Nanobody mutations against a DUF952 domain protein

The target is a DUF952 domain-containing protein from Micromonosporaceae.

Target sequence: MLIYKILLPAEWAEFESAGRFDGSPFDHSSGFIHCSSRAQVGATALRFFAQEPALVVVALDAGLLGAAVRWEDTSDGGSFPHVYSALPRDAVVAVHHVPGASSVDDVLGRG

Starting nanobody, numbered sequentially rather than by an antibody scheme: DVQLQASGGGSVQAGGSLRLSCVASQNISEFELLGWYRQVPGSQRERVALIVDNQIQYAGSVEGRFTISRDNAKNSIYLQMNNLKPEDSAVYYCRALNGNTYWGQGTQVTVSS

The predicted pose of the binder on its target:
């Protein structure tokens, strides 16, 4: 199964350079890395990243992350994939450079 | 159940070319990930070339030399490998993912210096 992480361009640059992503400030405050399904990622971008002029959306191999992935209900309803570990670079299977939150679904396409 | 049959491996001199093929037992247009991985003995399988979300991604070590492609009508994916190097020697595995993951049985590529 694929899951998706929305990153700021500077976060992607650090992730790529370090070979791992330890989480955004918000992820650290939550105790896990916030990810989305393909169906959730567009709405998540619009809700939390509407003001950003550019985003990087990465597709992750949830099978490689294993038991660190937990699908948990949120206060807004629905089940979201939360990752209780750092993201290794080897789990990234696609990198999408997106010119703003409203473009996420168009850039990722349906497949 | 999905079956993947990989072929096209063999022995080649450095600088040579090979083309790998992988035939699926069902329609490949329904998979969210299609691609090639490789493994040398004693190491983990590593990503080589993937088709995900209508995007192609290559490992840095093969970019510019390898080309992944697909033919939905033949339920097949291909890996064209040019300018082969001894470090490309490995067993190559095709993969398909649609909620479950499926692996081909592997095809050996050996590149001699």
């Amino acid at each position: 199964m694929l899951i998706y992480k929305i990153l700021l361009p500077a976060e992607w640059a650090e992730f790529e350079s370090a070979g791992r992503f330890d989480g955004s400030p918000f992820d650290h405050s939550s105790g896990f890395i916030h990810c989305s399904s393909r169906a959730q990622v567009g709405a998540t971008a619009l809700r939390f990243f509407a003001q950003e002029p550019a985003l990087v959306v990465v597709a992750l191999d949830a099978g490689l992350l294993g038991a660190a992935v937990r699908w948990e209900d949120t206060s807004d309803g629905g089940s979201f994939p939360h990752v209780y570990s750092a993201l290794p670079r080897d789990a990234v299977v696609a990198v999408h450079h997106v010119p703003g939150a409203s473009s996420v679904d168009d850039v990722l396409g349906r497949g | 159940d999905v079956q993947l049959q990989a072929s096209g491996g063999g022995s080649v001199q450095a600088g040579g070319s090979l083309r790998l093929s992988c035939v699926a037992s069902q329609n490949i247009s329904e998979f969210e990930l299609l691609g090639w991985y490789r493994q040398v003995p004693g190491s983990q399988r590593e990503r080589v070339a993937l088709i995900v979300d209508n995007q192609i991604q290559y490992a840095g070590s093969v970019e510019g030399r390898f080309t992944i492609s697909r033919d939905n009508a033949k339920n097949s994916i291909y890996l064209q490998m040019n300018n082969l190097k001894p470090e490309d020697s490995a067993v190559y595995y095709c993969r398909a993912l649609n909620g479950n993951t499926y692996w081909g049985q592997g095809t050996q590529v050996t590149v001699s210096s």

All structures and binding outcomes here are computed predictions, and none comes from an assay.

1. Is tyrosine in place of the binder's Leu50 (CDR2), with serine in place of Leu97 (CDR3), likely to harm binding? Prediction: Yes, likely very harmful. In the starting design, Leu50 rests against target Val93 and Leu97 against target Met1 and Leu2. The mutant has no reliable docked structure. Disturbing these nonpolar contacts may be responsible, but neither mutation can be singled out.

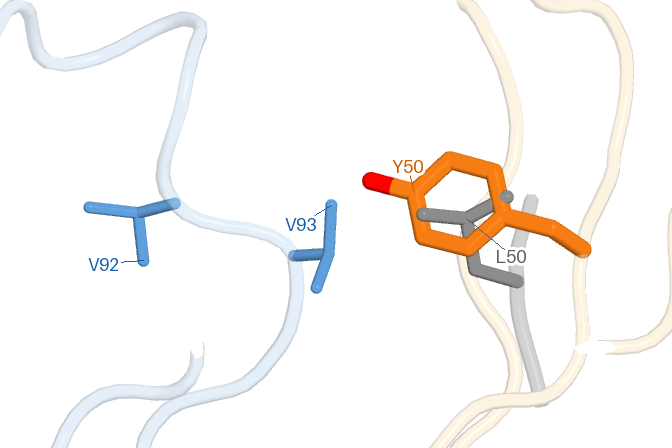
Tyrosine in place of Leu50 near target Val92 and Val93, with the old side chain gray, the new one orange and target residues blue. In every panel, a dashed line is a polar contact in that particular model; the description keeps to bonds found in a majority of the models.

2. Does aspartate in place of the binder's Ser29 (CDR1), with valine in place of Gly99 (CDR3), improve complementarity with the target? Prediction: Yes, binding improves, and this design becomes the parent. The contacts do not explain why: position 29 makes no lasting contact either way, and position 99 only grazes target Met1 before and after.

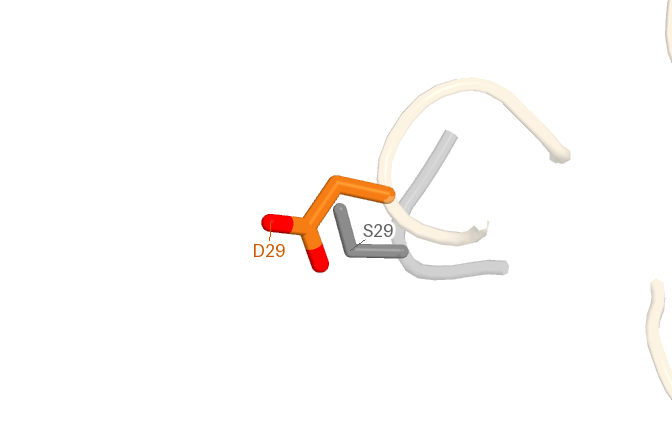
Aspartate in place of Ser29, with no target residue near enough to draw.

3. Do arginine in place of Leu50 and tyrosine in place of Asn54, both in the binder's CDR2, bring about stronger binding than the parent's? Prediction: No, binding weakens greatly, and no dependable pose emerges. Asn54 only brushes target Leu108 and Gly109 in the parent. A long, charged arginine plausibly suits target Val93 less than leucine does, though the tyrosine could also contribute.

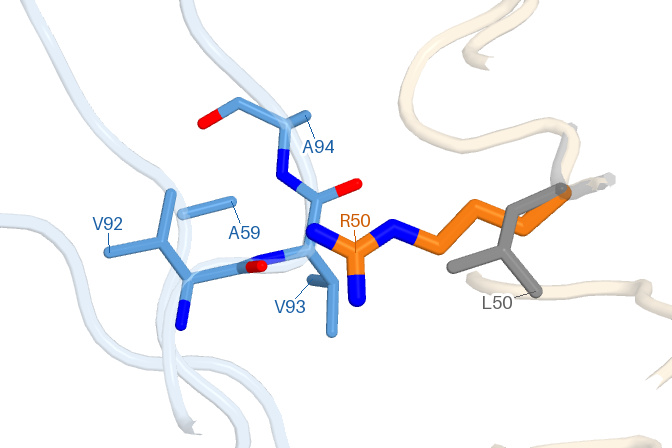
Arginine in place of Leu50, overlaid on the parent's pose near target Ala59, Val92, Val93 and Ala94.

4. Is isoleucine in place of both Val52 (CDR2) and Arg95 (CDR3) of the binder likely to be harmful? Prediction: Yes, likely very harmful, leaving the binding mode uncertain. Val52 lies against target Val93 and Ala94, and Arg95 forms a salt bridge with target Asp61. Isoleucine adds bulk at the first site and cannot pair charges at the second; either could matter.

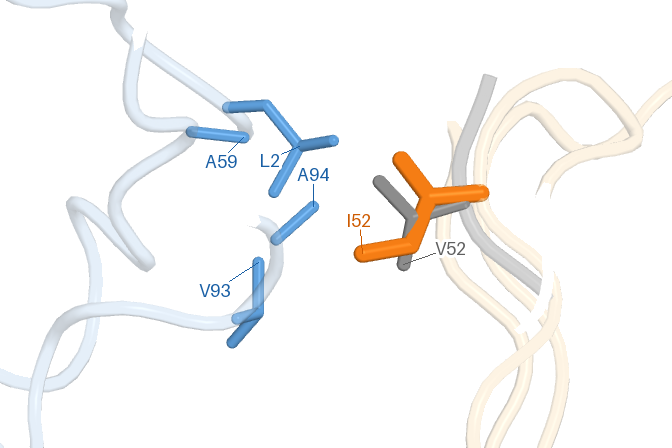
Isoleucine in place of Val52, overlaid on the parent's pose near target Leu2, Ala59, Val93 and Ala94.

5. Does aspartate in place of the binder's Leu97 improve the fit to the target? Prediction: Yes, binding improves, and the mutation is carried forward. Leucine touches target Met1 and Leu2; aspartate stays against Met1 and adds a hydrogen bond to its backbone, which probably anchors CDR3. Binder Leu33 shifts from target Val93 to Leu2, and binder Arg47 no longer sits near the like charge of target Arg89.

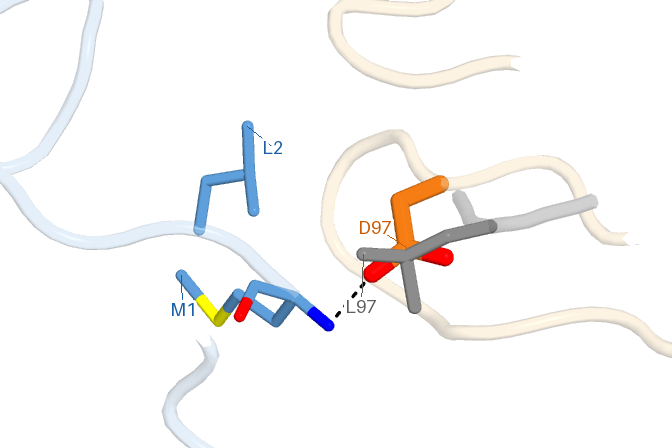
Aspartate in place of Leu97 beside target Met1 and Leu2.

6. Does glutamate in place of the binder's Asp53 (CDR2) give stronger binding than the parent's? Prediction: No, binding weakens. Both acids hydrogen-bond to target Tyr4 and His96, but glutamate loses aspartate's packing against His96 and Leu108. Binder Arg47, in the framework, also lets go of target Asp90 and Val93. The extra methylene may make the side chain too long for this site.

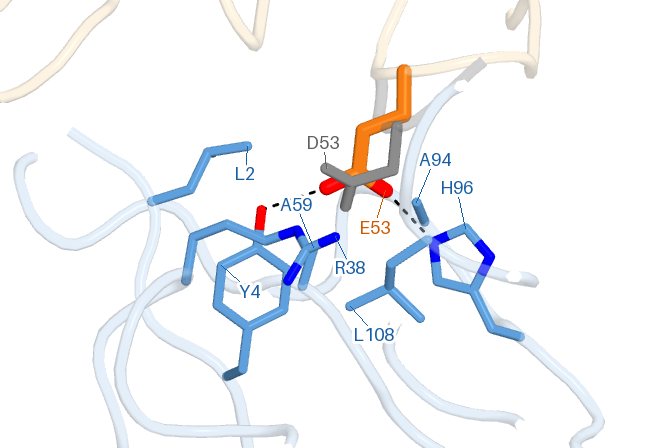
Glutamate in place of Asp53 near target Tyr4, His96 and Leu108.

7. Is tyrosine in place of the binder's Asp53 likely to harm binding? Prediction: Yes, likely harmful. Tyrosine still hydrogen-bonds to target Tyr4 and leans on His96 and Leu108. However, both it and binder Gln55 lose their hydrogen bonds to His96, suggesting that the ring disrupts a compact polar network.

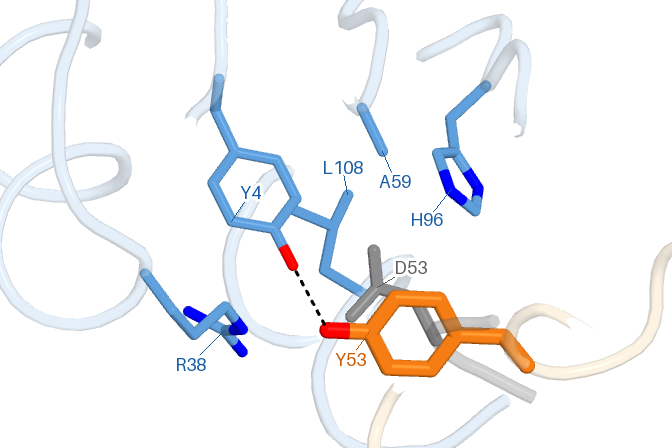
Tyrosine in place of Asp53 near target Tyr4, His96 and Leu108.

8. Does isoleucine in place of the binder's Thr101 (CDR3) improve complementarity? Prediction: No, binding worsens. Threonine hydrogen-bonds to the backbone of target Met1, whereas isoleucine, which has no hydroxyl, merely skims Met1 and Gly63. The start of the target chain seems to reward a polar partner here.

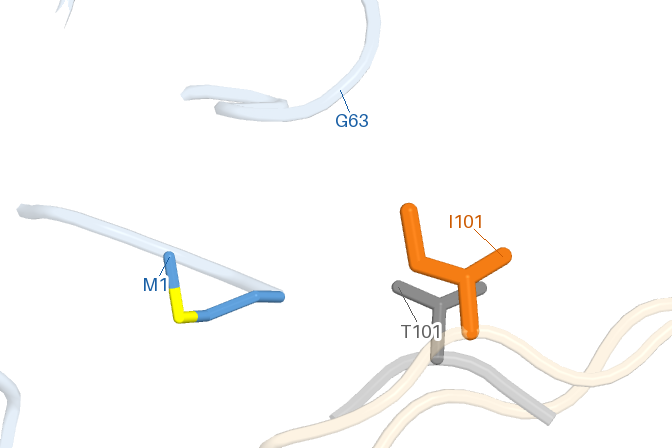
Isoleucine in place of Thr101 near target Met1 and Gly63.

9. Does phenylalanine in place of the binder's Asp53 bring about stronger binding? Prediction: No, binding weakens. The ring packs against target Tyr4, His96 and Leu108, as aspartate does, but makes neither of its hydrogen bonds. Binder Arg47 also loses its bonds to the target backbone. Packing alone appears insufficient at position 53.

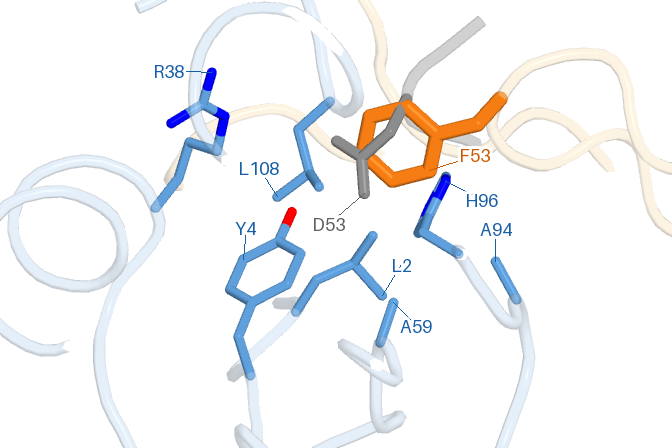
Phenylalanine in place of Asp53 near target Tyr4, His96 and Leu108.

10. Is valine in place of the binder's Gln57 (CDR2) likely to be harmful? Prediction: No, likely highly beneficial, and this design is the new parent. Glutamine lies against target Val93 and hydrogen-bonds to its backbone; valine only lightly touches Val93 and Ala94, and binder Gln55 loses its bond to target His96. These contacts do not account for the gain, although a small nonpolar residue may suit this nonpolar strand.

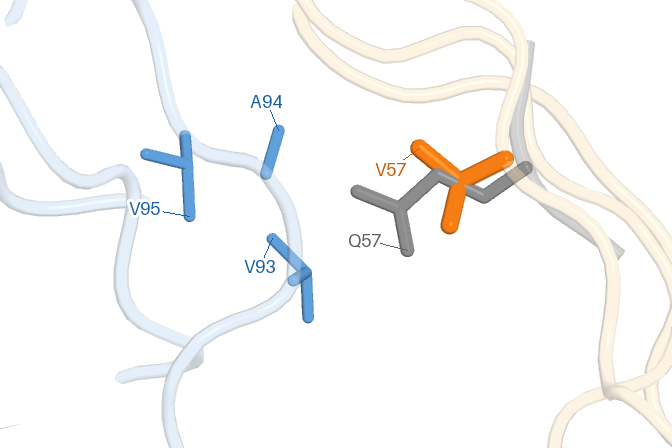
Valine in place of Gln57 beside target Val93, Ala94 and Val95.

11. Does tryptophan in place of the binder's Leu50 improve complementarity with the target? Prediction: No, binding worsens sharply. Tryptophan trades leucine's packing on target Val93 for a hydrogen bond to that residue's backbone, and binder Asp97 ends up near the like charge of target Asp61. The large ring may push the interface out of alignment.

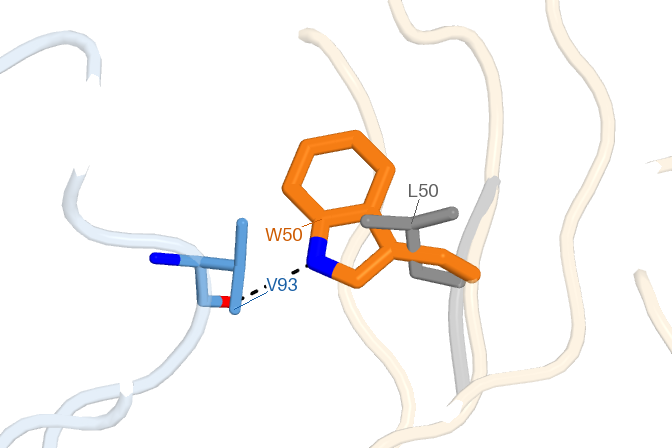
Tryptophan in place of Leu50 beside target Val93.

12. Does glutamine in place of the binder's Glu32 (CDR1) strengthen binding? Prediction: No, binding roughly matches that of the parent, which is retained. Glutamate contacts target Leu2, Arg38 and Arg110, and the similarly shaped glutamine keeps the first two. Despite the nearby arginines, the negative charge seems dispensable.

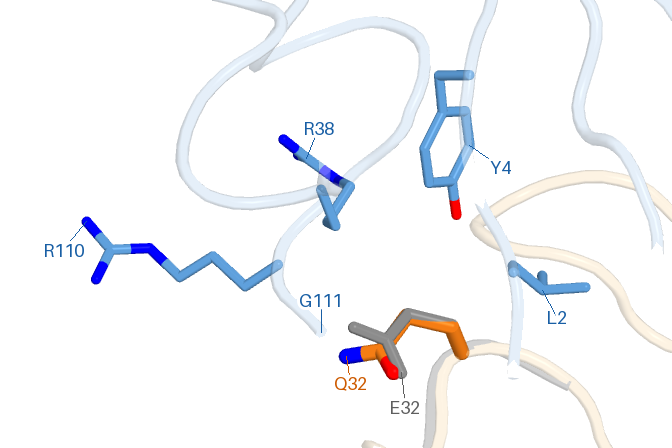
Glutamine in place of Glu32 near target Leu2, Arg38 and Arg110.

13. Are lysine in place of Glu30 and tryptophan in place of Leu33, both in the binder's CDR1, likely to harm binding? Prediction: Yes, likely harmful. Position 30 loses a backbone hydrogen bond with target Arg110. Tryptophan extends leucine's contact with target Leu2 to Asp61 and Val93, but binder Asp97 no longer packs against target Met1. Charge reversal, added bulk or both could be responsible.

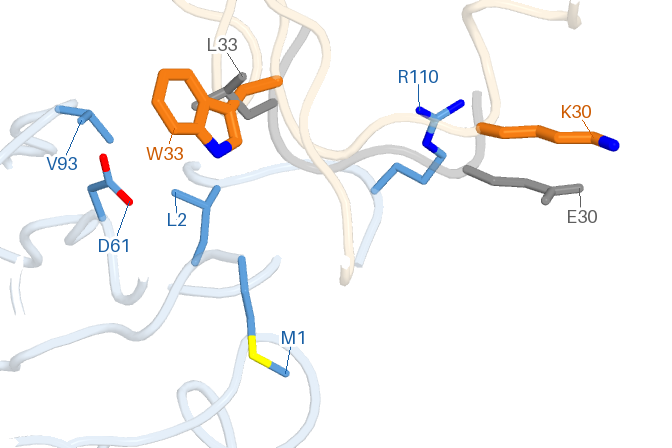
Tryptophan in place of Leu33 and lysine in place of Glu30, with target Leu2, Asp61, Val93 and Arg110.

14. Does alanine in place of the binder's Asp97 improve the fit? Prediction: No, binding becomes much worse. Alanine cannot make aspartate's hydrogen bond to the backbone of target Met1 and scarcely reaches that residue. This supports the inference that Asp97 serves as a polar anchor.

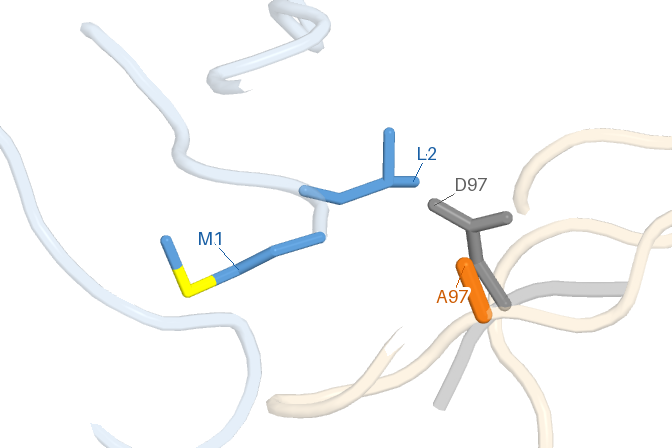
Alanine in place of Asp97 beside target Met1 and Leu2.

15. Do threonine in place of the binder's Val52 and arginine in place of its Asn98 (CDR3) bring about stronger binding? Prediction: No, binding weakens greatly, with no trustworthy pose. Threonine introduces a hydroxyl where valine meets the nonpolar target Val93 and Ala94, while Asn98 has only marginal contact with target Met1. The effects of the two mutations cannot be separated.

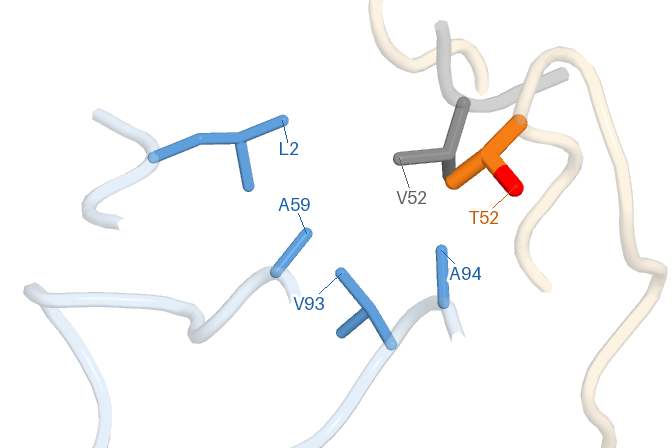
Threonine in place of Val52 near target Leu2, Ala59, Val93 and Ala94.

16. Is isoleucine in place of the binder's Glu32 likely to be harmful? Prediction: Yes, likely very harmful. Isoleucine keeps the contact with target Leu2 but loses those with Arg38 and Arg110. Since glutamine is tolerated, this position probably needs a long, polar side chain more than it needs a charge.

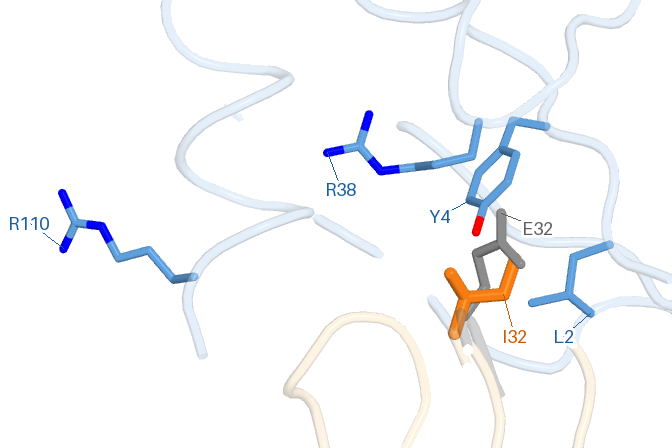
Isoleucine in place of Glu32 near target Leu2, Arg38 and Arg110.

17. Does tyrosine in place of the binder's Arg95 improve complementarity? Prediction: No, binding worsens drastically, and the complex cannot be modelled with confidence. Neutral tyrosine cannot reproduce the salt bridge with target Asp61. That loss is the likely cause, and it also fits the result of design 4.

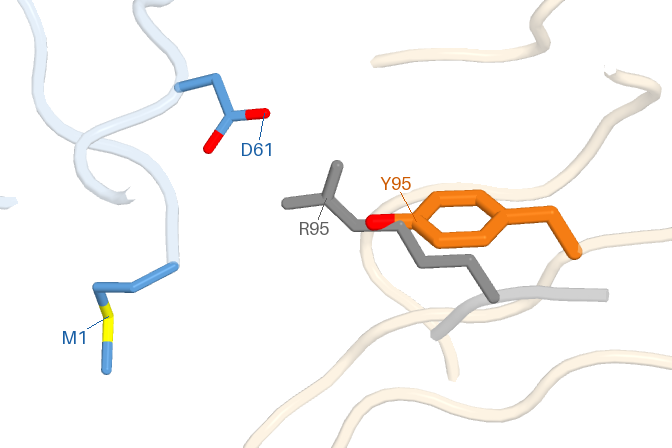
Tyrosine in place of Arg95 near target Met1 and Asp61.

18. Does valine in place of the binder's Leu50 give stronger binding than the parent's? Prediction: No, binding is far weaker. The shorter side chain hardly reaches target Val93, and binder Val52 loses contact with target Ala94. With tryptophan also faring badly, the site appears to need something of leucine's size.

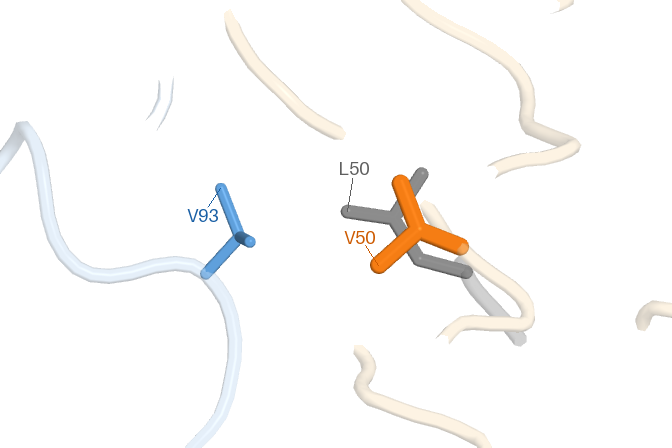
Valine in place of Leu50 beside target Val93.

19. Is asparagine in place of the binder's Asp53 likely to harm binding? Prediction: No, likely beneficial, and the mutation is kept. Asparagine preserves the hydrogen bonds to target Tyr4 and His96 and the contact with Leu108. Binder Glu32 gains a hydrogen bond to Tyr4, and binder Gln55 regains its bond to His96. Unlike the larger replacements, the amide matches aspartate's size, and it may suit this network better without the charge.

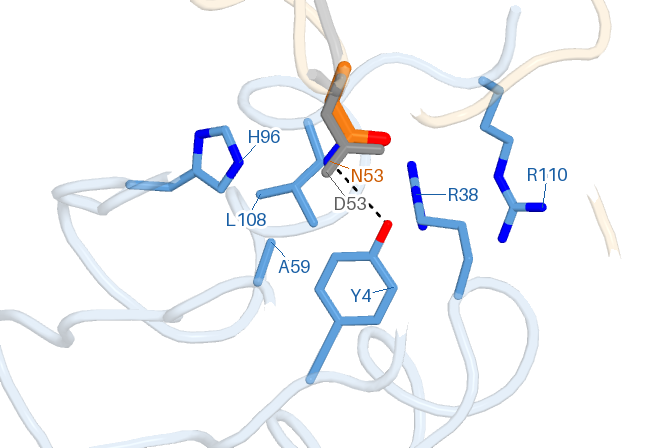
Asparagine in place of Asp53 near target Tyr4, His96 and Leu108.

Design 19 is the best overall, with a confidently modelled interface and much stronger predicted binding than the starting nanobody. It carries the mutations to Asp29, Asn53, Val57, Asp97 and Val99.

Final sequence: DVQLQASGGGSVQAGGSLRLSCVASQNIDEFELLGWYRQVPGSQRERVALIVNNQIVYAGSVEGRFTISRDNAKNSIYLQMNNLKPEDSAVYYCRADNVNTYWGQGTQVTVSS

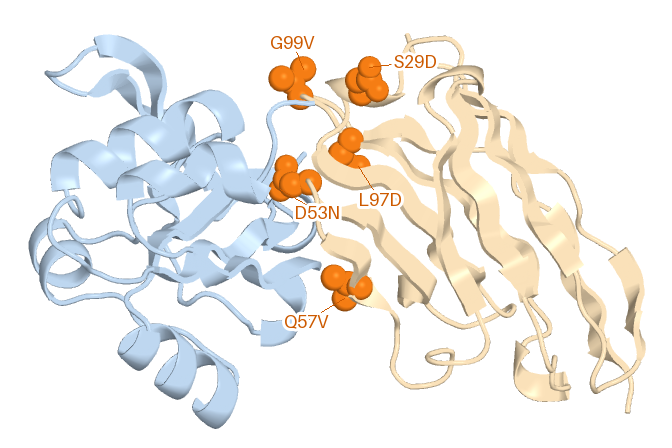
The final complex, with the target pale blue, the binder pale orange and side chains that differ from the start as orange spheres.

Against target Val93 and Ala94, the predictions favor modest nonpolar side chains on the binder: leucine at 50, valine at 57 and, less certainly, valine at 52. Around that patch they favor well-placed polar groups. Binder Arg95 pairs with target Asp61, binder Asp97 and Thr101 hydrogen-bond to the backbone of target Met1, and binder Arg47 bonds to the backbone of target Asp90 and Val92. Target Tyr4 and His96 are best met by a short polar residue at binder position 53, preferably asparagine, supported by Gln55. Near target Arg38, binder position 32 takes glutamate or glutamine.

The predictions disfavor enlarging or shrinking the binder's Leu50, long or aromatic side chains at 53, isoleucine at 32, and removing the charge at 95 or the hydrogen-bonding groups at 97 and 101.